Antibody Fv variants against a bacterial DUF1064 domain-containing protein

Target sequence: MQIPKGWQTQSKPVARSRQSKYKNKTIECDGLKFDSVKEARRYRELKILERAGEIRELQTQYVFVLAESVRFSNEPRKKPALRYVADFVYIKNGCQVVEDVKSKISRSLAEYRIKKHLMMSVHGIEILEV

Starting Fv: VH: QVQLQESGPGLVKPSETLSLTCTVSGFSVSSFSSHWVRQAPGKGLEWLGVISPRGKTSYNTPFTSRLTISVDTSKNQFSLKLSSVTAADTAVYYCARDFLQYLDHWGQGTLVTVSS VL: EIVLTQSPDFQSVTPKEKVTITCRASQSVFKGLHWYQQKPDQSPKLLIKHISQLDSGIPSRFSGSGSGTDFTLTINSLEAEDAATYYCQQGLSFLSTFGQGTKLEIK

Predicted starting complex, target first:
């Protein structure tokens, strides 16, 4: 089921604030670079949970392939594989979690909505949006 | 402790359906995708297919017409049915858990022999 | 479909030597290349995940490297217990493939 709680998270789209046109400040932690303060803060929270044994196998910037590269007969170059890059993946309470730290505006973008759909249809994975 | 265990008949007659069940503990089949892999005697590993927690399947191309993988979340099990078997389907059959598209835990395997 | 080709198919090795096994993918698998060890009459065992990350409990003499399409499993200072068949695997696009395997035997 497009889970009611996941659907419910999207039930009140609000354009309260938009992502700035300006690139988010890159932040480095543990030799990793993050695209936003929010993402870096979430990483630190997850590392605390990992050290405490609440989650296991934390990975960052994990790539899921949604569709392989294709060549259209009327184009000279192959189109690259479609990918979704998850901010975090880990195991919590015996459950695989795929997590994305996104603003409300980013969640409404067509590109993200398509990738979220494909994550479910291709991989059977529901993204946890934080 | 994560465990997977295959069960089912060890002998199946040609043209019949091979049916196996994987019982898991230490995790829920509703939270991880689940795989079947087989290995004919003296041969390499052959991936058969996968089922997601929500019931989406993907099958190795040669098996798409004969293979069915299903999940029973109430029993914490998933299953394999391979129809119209021949001697070429004689193999050790493994179930395995998917995490991040690698198979982090495997069952011990069960030999299925296809013979008259 | 992504084809994984291992080399060599078989290798007879002396203890304490360095052993190298290669895996070539027909197209990029990014970091999604994993290695398994299978000892005789046993289930396969995850050895290395995401090219180079040792699974828990795997001895440090095992290492993995590579990128994109070309990958290498290395055993530094081989031990007798490492006699096994080794497989590379990818699972991109909800469709997995294995290499054909590389069997190591002790001389």
């Amino acid at each position: 089921m497009q889970i009611p709680k996941g659907w419910q998270t999207q039930s009140k789209p609000v354009a309260r604030s938009r992502q700035s046109k300006y690139k988010n400040k890159t932040i480095e932690c543990d030799g990793l670079k993050f695209d936003s303060v929010k993402e870096a803060r979430r990483y630190r929270e997850l590392k605390i949970l990992e050290r405490a044994g609440e989650i296991r196998e934390l990975q960052t910037q994990y790539v899921f392939v949604l569709a392989e590269s294709v060549r259209f007969s009327n184009e000279p170059r192959k189109k690259p594989a479609l990918r979704y890059v998850a901010d975090f993946v880990y195991i919590k309470n015996g459950c695989q979690v795929v997590e994305d730290v996104k603003s409300k505006i980013s969640r409404s973008l067509a590109e993200y909505r398509i990738k979220k759909h494909l994550m479910m249809s291709v991989h059977g994975i529901e993204i946890l949006e934080v | 402790q994560v465990q997977l265990q295959e069960s089912g008949p060890g002998l199946v007659k040609p043209s019949e359906t091979l049916s196996l069940t994987c019982t898991v503990s230490g995790f829920s089949v509703s939270s991880f995708s689940s795989h079947w892999v087989r290995q004919a005697p003296g041969k390499g590993l052959e991936w058969l297919g996968v089922i997601s927690p929500r019931g989406k399947t993907s099958y190795n191309t040669p098996f798409t017409s004969r293979l069915t993988i299903s999940v029973d979340t109430s029993k914490n099990q998933f299953s394999l049915k391979l129809s119209s078997v021949t001697a070429a389907d004689t193999a050790v059959y493994y179930c395995a858990r998917d995490f991040l598209q690698y198979l982090d835990h495997w069952g011990q395997g069960t030999l299925v022999t296809v013979s008259s | 479909e992504i084809v994984l080709t291992q080399s060599p198919d078989f290798q007879s090795v002396t203890p304490k030597e360095k052993v190298t096994i290669t895996c070539r993918a027909s197209q990029s698998v990014f970091k999604g290349l994993h290695w398994y060890q299978q000892k005789p009459d046993q289930s396969p065992k995850l050895l290395i995940k995401h090219i180079s990350q040792l699974d828990s409990g795997i001895p440090s003499r095992f290492s993995g490297s590579g990128s994109g399409t070309d990958f290498t499993l290395t055993i530094n200072s081989l031990e007798a217990e490492d006699a096994a068949t080794y497989y590379c695997q990818q699972g991109l696009s909800f469709l997995s493939t294995f290499g054909q395997g590389t069997k190591l035997e002790i001389k």

The site centers on target strands bearing Q59, Y62 to A67, R83, V89, I91, C95 and Q96. It also takes in the helical stretch M120 to H123 and loop residues including R56, E57, E68 and G124. Binder residues are marked HC for the heavy chain or LC for the light chain, and unmarked residues belong to the target. Numbering is sequential along each chain. All structures and binding changes are computed predictions, not measurements.

Trial 1 applies HC R54Y + HC L100W to the starting design, with essentially no predicted effect on binding. In CDR-H2, tyrosine rests on M120 as arginine did. In CDR-H3, tryptophan keeps the backbone hydrogen bond to Y62 and reaches F64, I91, V97 and V98. The pose shifts and CDR-H1 leaves G94 and C95, so gains and losses may cancel. The starting design remains the current lead.

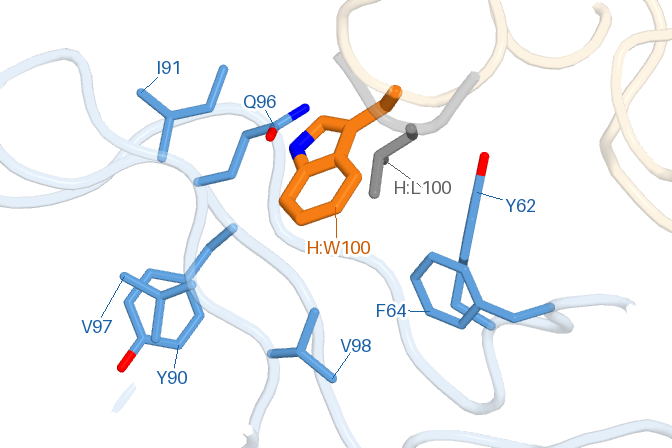
HC L100W, with the old side chain gray, the new one orange and target residues including Y62, F64, I91 and V98 blue. Here and below, any dashes link polar atoms that lie close in one sampled model; only those that persist from model to model count as bonds in the text.

In trial 2, HC F99G + LC S93T is predicted to be about equivalent to the current lead and is not kept. Glycine gives up the ring's packing against E57, Y90, I91 and Q96, while threonine in CDR-L3 settles on V65. In the shifted pose, HC Y102 hydrogen bonds to E57. Either the ring contributes little or the new contacts make up for it.

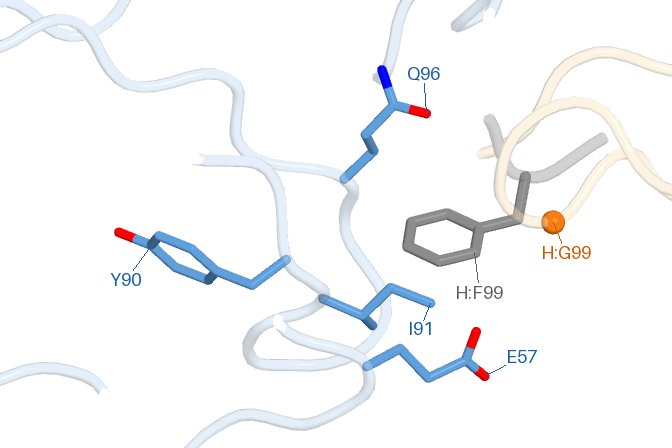
HC F99G beside target E57, Y90, I91 and Q96.

Trial 3 introduces HC D98G, and the predicted consequence is strengthened binding. This CDR-H3 aspartate only grazes Q96, and glycine has no stable target contact, so the contacts do not explain the gain. Removing a charge or freeing the loop backbone may help. The variant becomes the current lead.

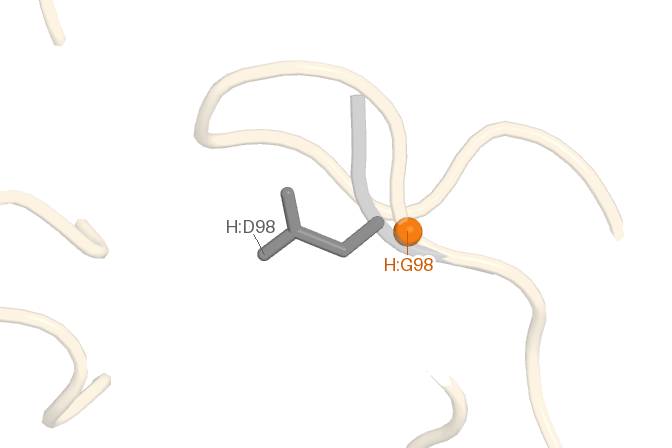
HC D98G, with no target residue near enough to be shown.

Trial 4, HC S58H + HC F99I + LC F30Y, is predicted to be strongly favorable for binding. Histidine hydrogen bonds to the V122 backbone, where serine had no lasting contact. Isoleucine narrows the broad footprint of phenylalanine to nonpolar I91. In CDR-L1, tyrosine keeps the ring against V63 and R83 and adds a hydrogen bond to R83. HC Y102 also gains a bond to E57, while HC K56 loses its bond to S121. The new polar contacts plausibly help, but no single mutation can be credited. All three are carried forward.

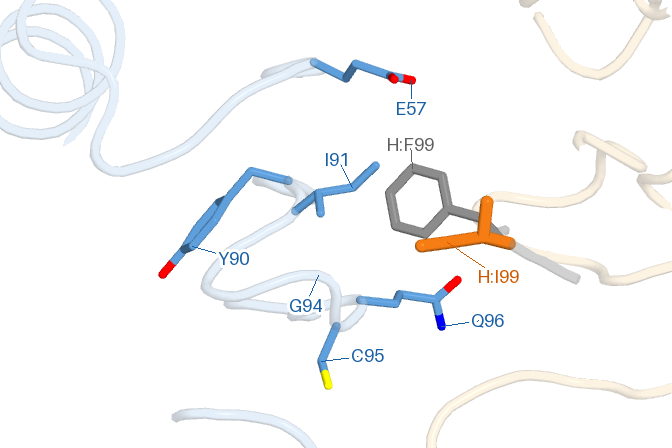
HC F99I near target E57, Y90, I91 and Q96.

In trial 5, HC Y102P + LC F94W + LC L95D gives far weaker predicted binding than the current lead. Proline removes the CDR-H3 hydrogen bond to E57. In CDR-L3, tryptophan bonds to H123 but abandons the contacts of phenylalanine with V65, A67, E68 and V122, and aspartate puts a negative charge near E68. The pose moves, and HC L100 and HC Q101 lose their bonds to Y62. Any of these changes could contribute.

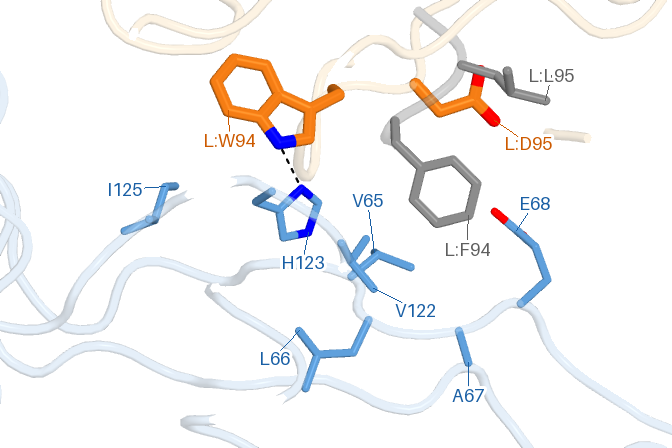
LC F94W + LC L95D with target V65, A67, E68, V122 and H123.

Trial 6 combines HC R54Y + HC L100I + LC Q53T and weakens modelled binding. Tyrosine still lies against M120 and G124 but cannot form the salt bridge that arginine makes with E126 in the current lead. Isoleucine preserves the backbone bonds to Y62 and Q96 while trading packing on E57 for Y62. Threonine in CDR-L2 loses a marginal contact with Q59. The source of the decline is unresolved.

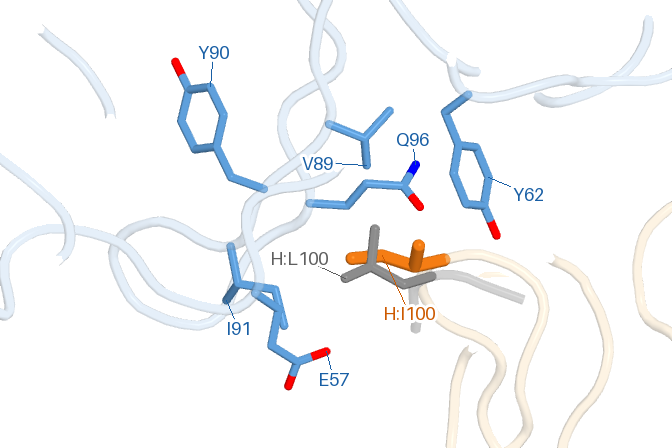
HC L100I among target E57, Y62, V89, I91 and Q96.

Trial 7, HC R54L alone, has no appreciable effect on predicted binding and is not retained. Leucine maintains contact with M120 and G124, the E126 salt bridge disappears, and HC F32 picks up C95. The bridge therefore seems dispensable, and its loss is unlikely to explain trial 6 by itself.

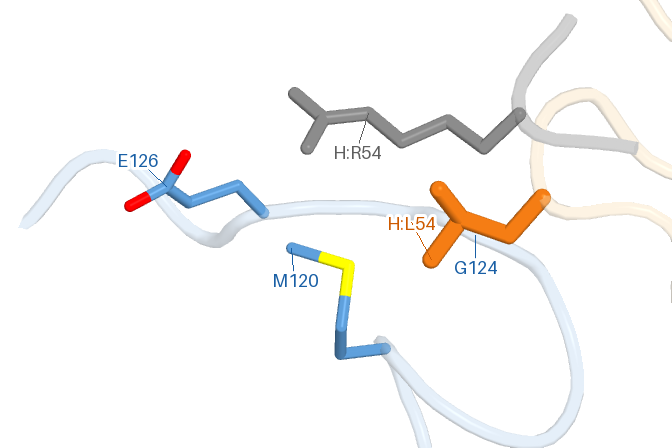
HC R54L next to target M120, G124 and E126.

In trial 8, HC L100N + HC Y102N is computed to bind far more weakly than the current lead. HC N100 still touches V89 and bonds to Y62 and Q96, but lacks the packing of leucine on E57, I91 and Q96. The shorter HC N102 no longer hydrogen bonds to E57. Reduced nonpolar burial and the missing bond may both matter.

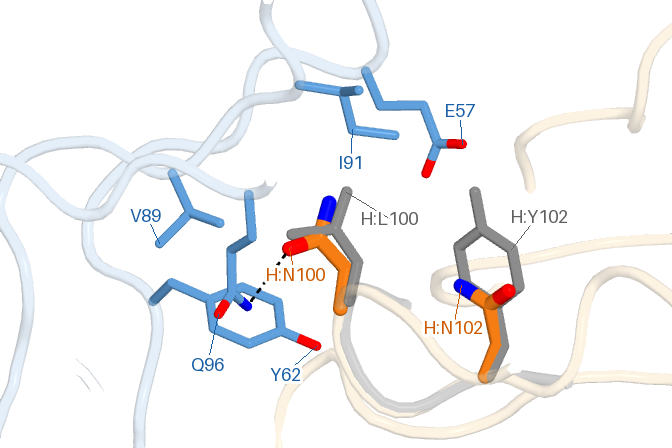
HC L100N + HC Y102N with target E57, Y62, V89, I91 and Q96.

Trial 9 makes the single mutation HC L100D, which greatly weakens predicted binding. Aspartate forms a hydrogen bond to Q96, but the leucine packing and the backbone bonds to Y62 and Q96 are gone, and the pose shifts. A carboxylate appears doubly unsuited here, since it covers V89 and I91 poorly and sits close to the like charge of E57.

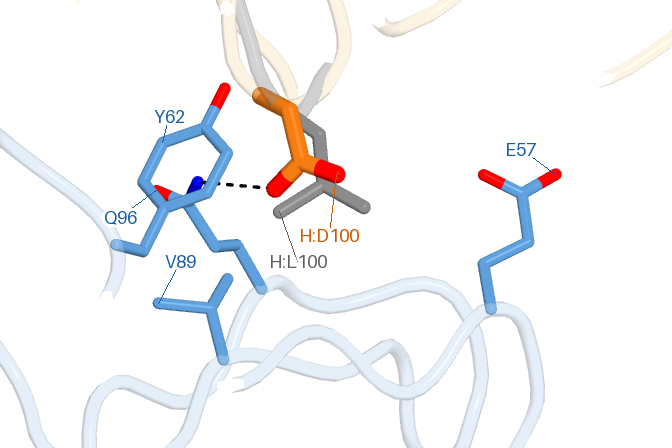
HC L100D near target E57, Y62, V89 and Q96, with the old binder superimposed on the new pose.

Trial 10, HC L100S + LC K31H, is unfavorable for modelled binding. Serine keeps only the backbone bond to Y62 and leaves V89 and I91 without their leucine partner. In CDR-L1, histidine exchanges the lysine bond to the T60 backbone for one to the V63 backbone and lies against Y62 and V63. HC Q101 meanwhile loses its bond to Y62. Lost packing at HC 100 is a plausible cause, although the two mutations are not separated.

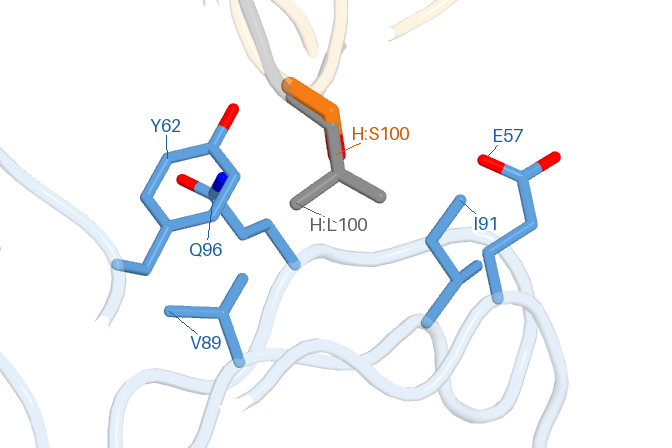
HC L100S facing target E57, Y62, V89, I91 and Q96.

In trial 11, LC K31E is predicted to bind far more weakly than the current lead. Unlike lysine, the glutamate side chain cannot donate a hydrogen bond to the T60 backbone, and it finds no other stable partner. Farther away, HC R54 leaves M120, LC F94 leaves H123, and HC R97 approaches the like charge of R56. The charge reversal may thus disturb more than the local bond.

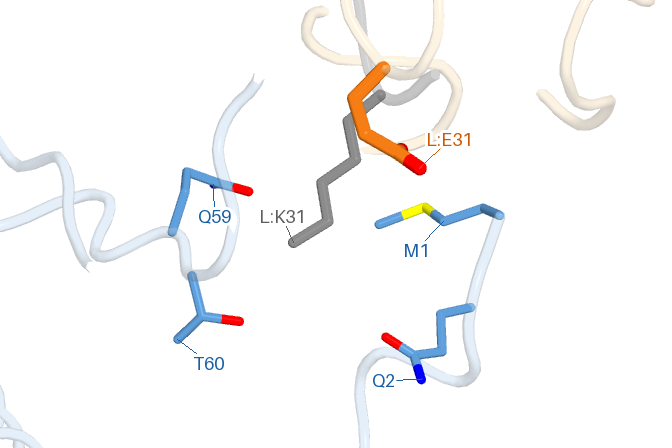
LC K31E with target M1, Q2, Q59 and T60.

Trial 12 introduces HC F32S, and predicted binding is preserved. The CDR-H1 phenylalanine rests on G94, whereas serine makes no persistent contact, which suggests that this edge of the interface contributes little. The current lead is unchanged.

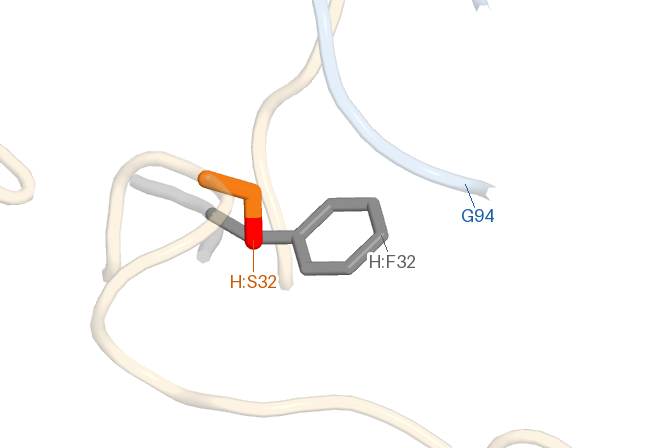
HC F32S beside target G94.

Trial 13, HC R54V + LC F94L, is favorable for predicted binding. Valine keeps contact with G124 and gives up M120 and E126. Leucine stays on V65 and E68, releases A67, V122 and H123, and gains a backbone hydrogen bond to E68. As the pose shifts, HC F32 meets C95, while the bonds from HC H58 to V122 and LC K31 to T60 are lost. The smaller side chains may let the Fv seat better, though their separate effects are unknown. Both are carried forward.

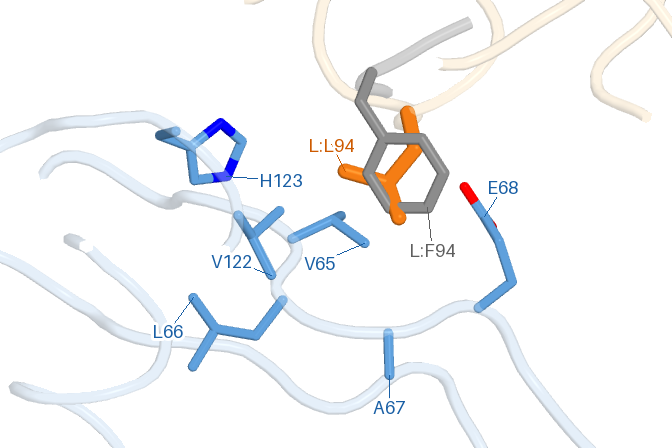
LC F94L among target V65, A67, E68, V122 and H123.

In trial 14, HC L100Y gives weaker modelled binding than the current lead. Tyrosine retains packing on V89, I91 and Q96 and adds hydrogen bonds to the backbones of E57 and Y90, but its own backbone no longer bonds to Y62. Accommodating the ring and its hydroxyl may cost more than the added contacts return. Size alone is a doubtful explanation, since tryptophan keeps the Y62 bond and is tolerated in the trial 1 combination.

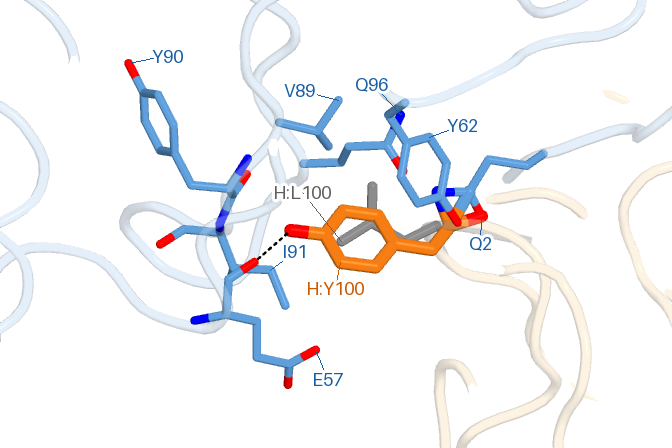
HC L100Y with target E57, Y62, V89, Y90, I91 and Q96.

Trial 15 pairs HC S52G + HC I99Y, and the expected consequence is greatly weakened binding. Glycine removes the CDR-H2 contact with H123, and tyrosine touches I91 but no longer Q96. The pose changes, and neighboring HC L100 loses its packing on I91 and its backbone bond to Q96. Displacement of CDR-H3 is a reasonable explanation, but either mutation could be responsible, and neither is kept.

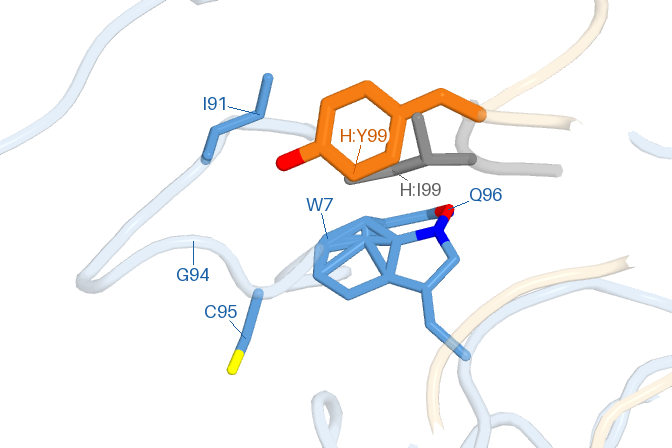
HC I99Y near target W7, I91, G94, C95 and Q96.

The best design overall comes from trial 13 and carries HC R54V + HC S58H + HC D98G + HC F99I + LC F30Y + LC F94L. Its interface is modelled with confidence, and its predicted binding is far stronger than that of the start.

Final Fv: VH: QVQLQESGPGLVKPSETLSLTCTVSGFSVSSFSSHWVRQAPGKGLEWLGVISPVGKTHYNTPFTSRLTISVDTSKNQFSLKLSSVTAADTAVYYCARGILQYLDHWGQGTLVTVSS VL: EIVLTQSPDFQSVTPKEKVTITCRASQSVYKGLHWYQQKPDQSPKLLIKHISQLDSGIPSRFSGSGSGTDFTLTINSLEAEDAATYYCQQGLSLLSTFGQGTKLEIK

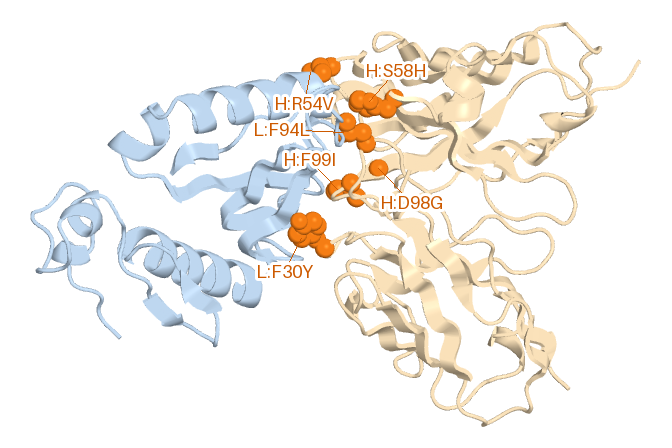
The final complex, with the target pale blue, the binder pale orange and side chains that differ from the start as orange spheres.

The predictions favor an interface built around CDR-H3, with leucine at HC 100 covering V89 and I91 while its backbone bonds to Y62 and Q96. Glycine is preferred to aspartate at HC 98. Alongside it, aliphatic HC I99 meets I91, and HC Q101 and HC Y102 supply hydrogen bonds to Y62 and E57, respectively. The light chain pairs LC K49 with E57 and LC H50 with Q59 and Y62, and lays LC L92 on V63 and V65, although these positions are not varied. Tyrosine at LC 30 against R83, leucine at LC 94 against V65 and E68, and HC V54, HC H58 and HC I99 are favored as parts of combinations. Neither a positive charge at HC 54 nor a ring at HC 32 appears necessary.

The clearest things to avoid are acidic side chains at HC 100 and LC 31, followed by tyrosine at HC 100. The predictions also disfavor combinations that put a small polar residue at HC 100, replace HC Y102, or pull the CDR-H3 backbone away from Y62 or Q96. Overall they favor compact nonpolar packing on the target strands, bordered by well-placed hydrogen bonds.